Client: The target is the cyanophycin synthase-like N-terminal domain-containing protein from Berryella wangjianweii: MQAGDPRQSRFQVRRIRIRADRLECTVCVPCPELRRTTPKIAQEALAMRPSLAHHACINERGRTFRAVLDDTATPHLFEHFVVDCQVRRAHDAHRTFVGTTCWICEREGLALVELSFADDLQALDAVREAAGLMNELLGRCCS

The starting nanobody, numbered sequentially, is: DVQLVESGGGLVQPGGSLRLSCAASESISNIFIMAWYRQGPGEQRELVAVIAGSGNANYADSVKGRFTISRDNAKNMVYLLMSNLRPEDTAVYYCNRGGFGPWGQGTQVTVSS

Backbone model:
Amino acid sequence: MQAGDPRQSRFQVRRIRIRADRLECTVCVPCPELRRTTPKIAQEALAMRPSLAHHACINERGRTFRAVLDDTATPHLFEHFVVDCQVRRAHDAHRTFVGTTCWICEREGLALVELSFADDLQALDAVREAAGLMNELLGRCCS
Amino acid sequence: DVQLVESGGGLVQPGGSLRLSCAASESISNIFIMAWYRQGPGEQRELVAVIAGSGNANYADSVKGRFTISRDNAKNMVYLLMSNLRPEDTAVYYCNRGGFGPWGQGTQVTVSS
């Protein structure tokens, strides 16, 4: 039995597939009530990573991630955590990263998160860190 | 994996209207964001309109009040109703999942007297 069994986590990265031009993350949010962010989750996410507020984001409410942060899918928040973690690791301060998210099966909490990357090892580390941030965040807001 | 096919483009006079259609090869109900983009001659592809799963929409400033995006999840269709067309709206129009590939062939809209 391994410490930190992913099957017990509130946010699970089930599979990572490295393509030539993108990283594909299959993620799962087992608890239905944790599949959308709330204003409380948004407040805590910004406390952890204030830069999230300024991420460019194609969405229905505005031009930044802040516009939807308090009511969006939690896999979408994970996407932006990965982007943030990749930016922090990049040598070029002007390097940008993009992503997109969709549900594979919303009833099961299963989503696909696709992300650009520069270095595959740094991208995998960014995904691991982002999953840790998600579990810390959701753990605080669920209890 | 989702194939998107744009249609409904054509030649229209200034002030005219067109409705563009985007047929998806599989369900779009699970896709968070669908969008229309356009690319004029010698220009970069630009965002025109965005629609969320909720039906809420957002528009580029250049088309606000003239264009309406909608989606029909039951039919796997996304639409762009374009009114009061101007010559500067001349472009190839593309439907996409929030700017992340793959891209379809697009549909040409030409606004000319």

Consultant: Every structure and outcome here is a model's prediction, plausible but unconfirmed by measurement.

Client: The first variant carries p.Phe32Asn and p.Gly98Met. In CDR1, Phe32 rests against target Ala73, His76, Thr101, Cys102 and Trp103; in CDR3, Gly98 grazes target Ile58. True or false: this strengthens binding.

Consultant: False; predicted binding weakens, with no reliable placement on the target. Losing a broad aromatic contact or crowding the glycine site could each explain it. The starting design remains the parent.

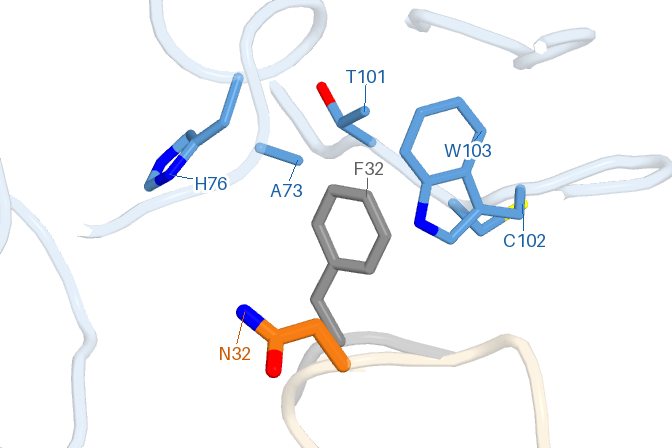
The p.Phe32Asn replacement is overlaid on the parent's pose near target His76 and Trp103, with the old side chain gray, the new orange and the target blue. These views use one predicted model apiece and draw its polar contacts as dashes; the text counts only contacts that most of the models share.

Client: Next come p.Asn58Lys and p.Phe100Arg. CDR2's Asn58 touches target Glu60, and CDR3's Phe100 meets target Arg22, Val98, Thr100 and Glu114. Does binding go down?

Consultant: Yes, it is predicted to fall, and the pose is uncertain. Nearby glutamates might welcome positive charges, but arginine may be a poor substitute for a ring beside target Val98 and Arg22.

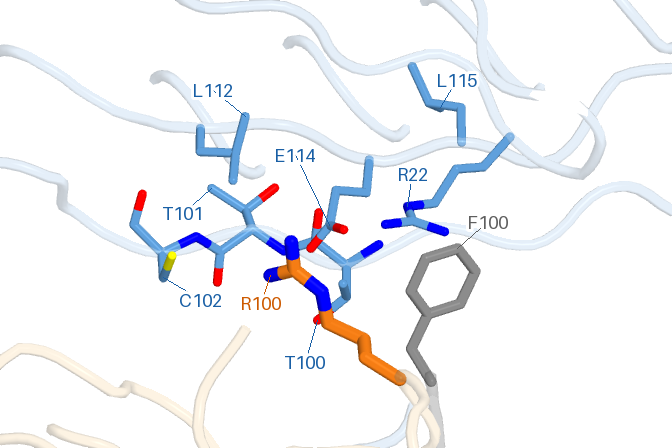
The p.Phe100Arg replacement is overlaid on the parent's pose near target Arg22 and Glu114.

Client: What is expected of p.Ile33Leu with p.Gly53Ser? CDR1's Ile33 leans on target Asn59; CDR2's Gly53 has no lasting contact.

Consultant: Probably diminished binding. No trustworthy pose emerges, so contacts cannot explain it.

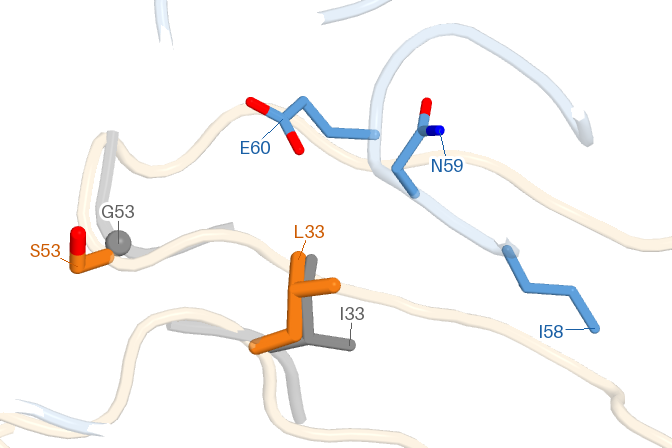
The p.Ile33Leu and p.Gly53Ser replacements appear with target Ile58, Asn59 and Glu60.

Client: Is p.Ile33Trp with p.Phe100Tyr, changing the residues against target Asn59 and Val98 respectively, predicted to bind more strongly?

Consultant: No, it appears weaker, without a settled pose. Both side chains grow, so crowding is plausible at either site.

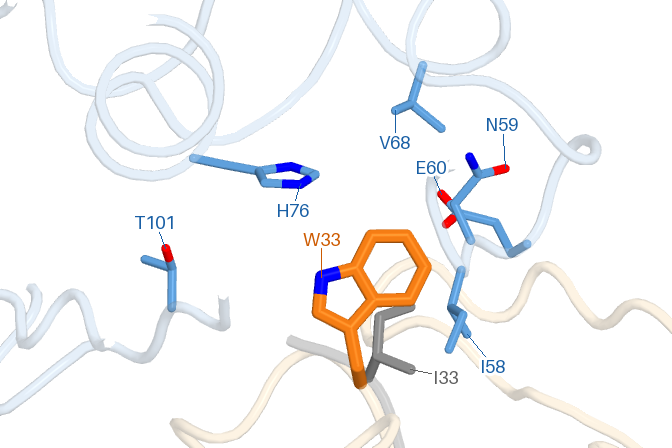
The p.Ile33Trp replacement is overlaid on the parent's pose near target Asn59 and His76.

Client: CDR1's Asn30 lies against target Trp103, and their backbones share a hydrogen bond. True or false: p.Asn30Arg strengthens binding.

Consultant: False; predicted binding is essentially unchanged, and the parent stays. The pose is uncertain, though a backbone bond could tolerate different side chains.

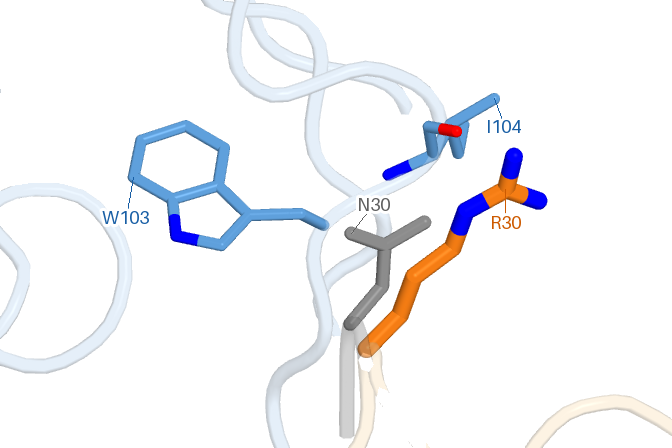
The p.Asn30Arg replacement appears with target Trp103 and Ile104.

Client: CDR1's Ser29 makes no consistent contact. Does p.Ser29Phe lower binding?

Consultant: Yes, in the model it does. With no dependable pose, the cause is unclear.

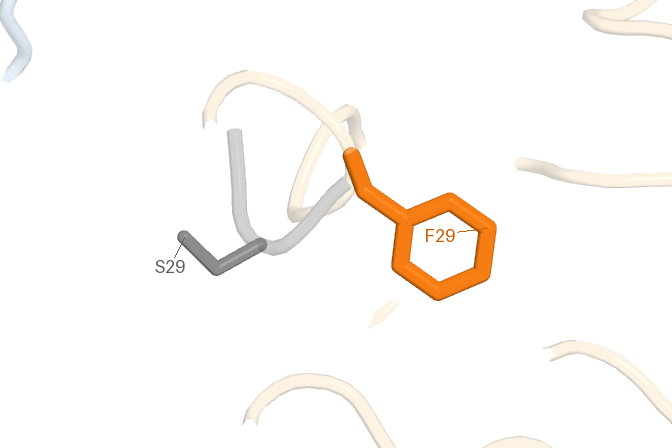
The p.Ser29Phe replacement is overlaid on the parent's pose, with no target residue close enough to draw.

Client: What should we expect from p.Ile33Leu with p.Phe100Thr, again at the contacts with target Asn59 and Val98?

Consultant: Probably weaker binding, with the placement unresolved. Threonine may cover too little of the ring's patch, though Leu33 could also contribute.

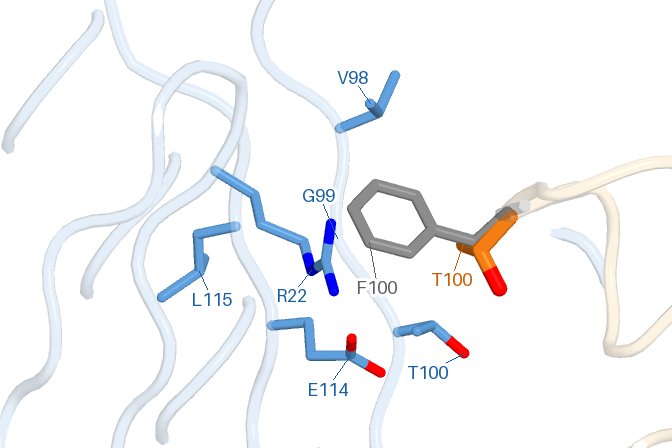
The p.Phe100Thr replacement is overlaid on the parent's pose near target Val98, Thr100 and Glu114.

Client: Take p.Phe32Leu, p.Val50Leu and p.Ala52Asn. Phe32 touches the patch around target His76; in CDR2, Val50 meets target Ile58 and Asn59, and Ala52 meets target Glu60. Is stronger binding predicted?

Consultant: No, it appears weaker and lacks a convincing pose. Larger CDR2 residues might crowd that target loop, but the three effects are inseparable.

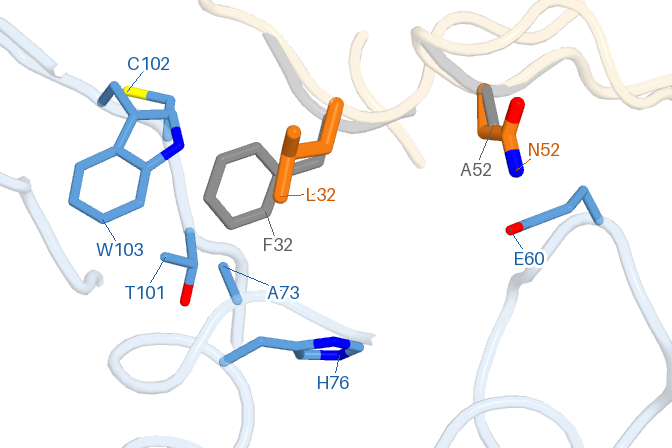
The p.Phe32Leu and p.Ala52Asn replacements are overlaid on the parent's pose near target His76 and Glu60.

Client: Now combine p.Asn30Arg, p.Phe32Leu and p.Gly53Ser. Asn30 bonds to target Trp103, Phe32 spans target Ala73, His76 and Thr101 through Trp103, and Gly53 has no regular partner. True or false: binding strengthens.

Consultant: True, predicted binding improves, making this the parent. Arg30 keeps its contacts with target Trp103 and reaches Ile104. Leu32 retains target Ala73, His76 and Thr101, while Ser53 finds no steady partner. Arg30 alone changed little, and the others appeared in weaker variants, so the combination may matter.

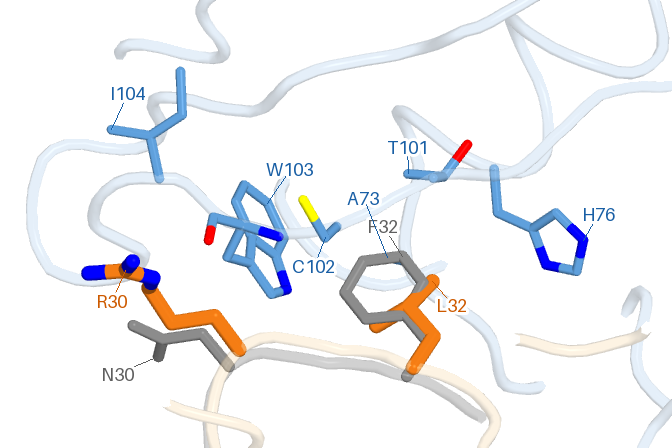
The p.Phe32Leu and p.Asn30Arg replacements appear with target His76, Thr101, Trp103 and Ile104.

Client: On this parent, does p.Ser29Phe, replacing a serine still without stable contacts, reduce binding?

Consultant: No, predicted binding rises instead, and Phe29 is carried forward. It settles on target Cys102, Ile104 and Leu112, a hydrophobic patch suited to a ring. Leu32 gains a backbone-to-backbone hydrogen bond with target Thr101, and Asn58 bonds to target Glu60's backbone, although Arg30 stops packing against target Trp103 and Ile104. Since this replacement hurt earlier, its benefit seems to depend on the three preceding changes, or some of them.

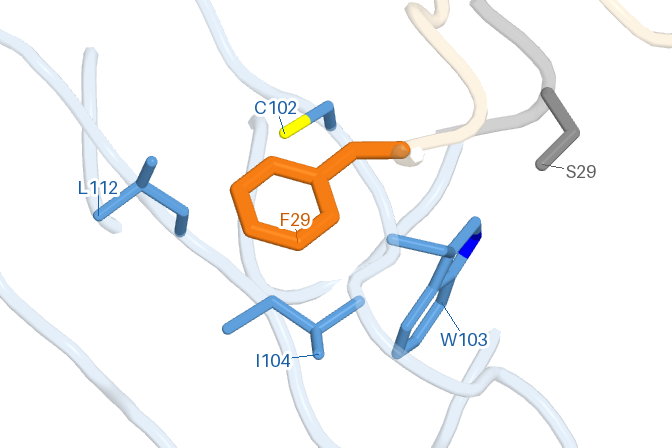
The p.Ser29Phe replacement appears near target Cys102, Ile104 and Leu112, with the old binder overlaid on the new pose.

Client: What is the expected outcome of p.Phe29Trp with p.Gly101Pro? Phe29 covers that hydrophobic patch; CDR3's Gly101 has no persistent contact.

Consultant: Probably improved binding, and both enter the parent. Trp29 touches the same three residues, while Pro101 brushes target Val98. A broader ring or a stiffer CDR3 could be responsible.

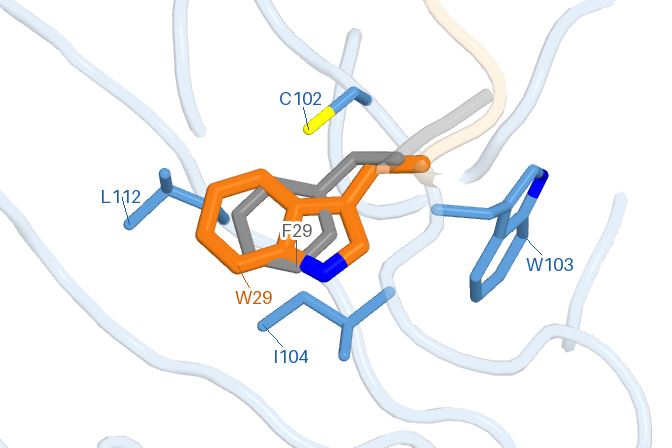
The p.Phe29Trp replacement appears with target Cys102, Trp103, Ile104 and Leu112.

Client: Phe100 now contacts target Arg22, Val98, Gly99, Thr100, Glu114 and Leu115. Is p.Phe100Tyr predicted to bind more strongly?

Consultant: No, it appears to bind more weakly. Tyr100 loses target Arg22 and Leu115, suggesting that the added hydroxyl shifts the ring out of a close fit.

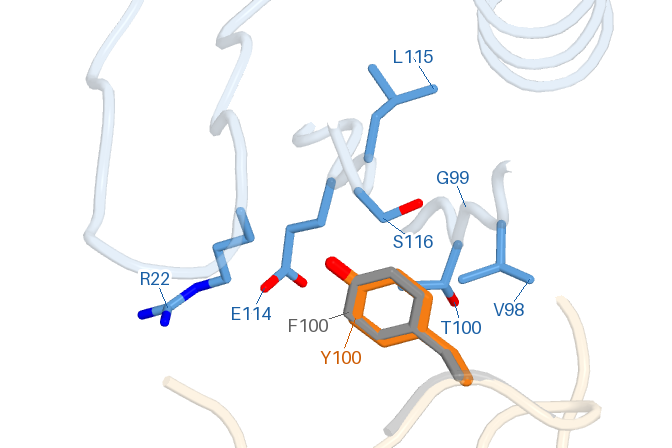
The p.Phe100Tyr replacement appears with target Arg22, Val98, Glu114 and Leu115.

Client: Gly98 only skims target Ile58. True or false: p.Gly98Tyr strengthens binding.

Consultant: False; predicted binding is far weaker, with no credible pose. There may be little room here, or the loop may need glycine's flexibility.

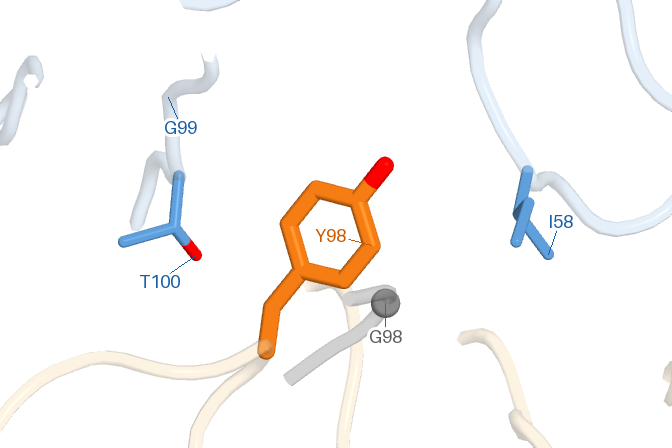
The p.Gly98Tyr replacement appears with target Ile58, Gly99 and Thr100.

Client: Consider p.Trp29Thr, p.Arg97Tyr and p.Gly98Met. Trp29 covers the hydrophobic patch, CDR3's Arg97 touches target Thr100 and forms a salt bridge with target Glu114, and Gly98 skims target Ile58. Does binding drop?

Consultant: Yes, the predicted drop is large, and the pose is unreliable. Losing the ring, the charge or the glycine could each contribute.

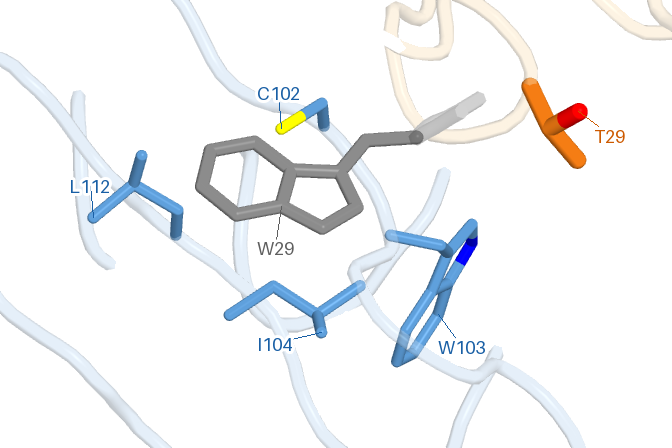
The p.Trp29Thr replacement is overlaid on the parent's pose near target Cys102, Ile104 and Leu112.

Client: What is expected of p.Leu32Val with p.Ile33Phe? Leu32 touches target Ala73, His76 and Thr101, bonding to Thr101's backbone; Ile33 meets target Asn59.

Consultant: Probably much weaker binding. Val32 keeps target Thr101 but loses Ala73 and His76. Phe33 touches target Asn59 and His76, and Arg97 now lies near the like-charged target Arg22. Valine may be too short, or phenylalanine may displace the binder.

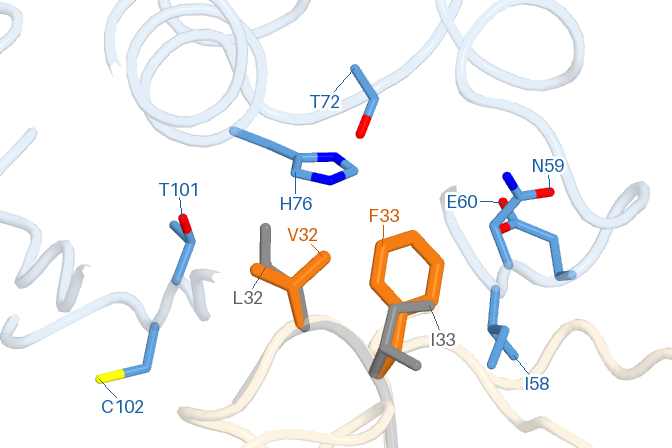
The p.Leu32Val and p.Ile33Phe replacements appear with target Asn59, His76 and Thr101.

Client: Which design is best overall?

Consultant: The one carrying p.Ser29Trp, p.Asn30Arg, p.Phe32Leu, p.Gly53Ser and p.Gly101Pro. It has a confidently modelled interface and is predicted to bind far better than the start: DVQLVESGGGLVQPGGSLRLSCAASESIWRILIMAWYRQGPGEQRELVAVIASSGNANYADSVKGRFTISRDNAKNMVYLLMSNLRPEDTAVYYCNRGGFPPWGQGTQVTVSS

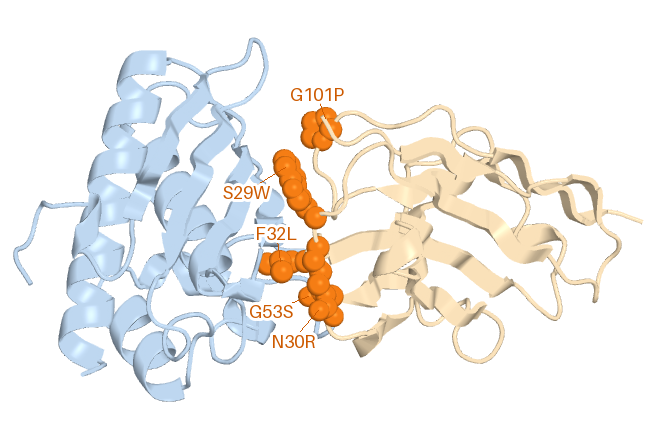
The final complex shows the target in pale blue, the binder in pale orange and the changed side chains as orange spheres.

Client: What does this target want from a binder?

Consultant: The predictions favor a large aromatic at binder position 29 over target Cys102, Ile104 and Leu112, in a design that also has Arg30, Leu32 and Ser53. Positions 30 and 32 supply backbone bonds to the target strand at Trp103 and Thr101, with leucine also reaching target Ala73 and His76.

In CDR3, they favor Phe100's plain ring and the small, flexible Gly98. The best design also pairs Arg97 with target Glu114 and framework Asp1 with target Arg19 and Arg22, while Ile33, Val50, Ala52, Asn56 and Asn58 line the target loop from Ile58 to Glu60. These contacts were never tested singly.

The predictions argue against bulk at binder position 98 and a hydroxyl on ring 100. Shortening Leu32 or replacing Ile33 also looks risky, though that evidence comes only from combined replacements.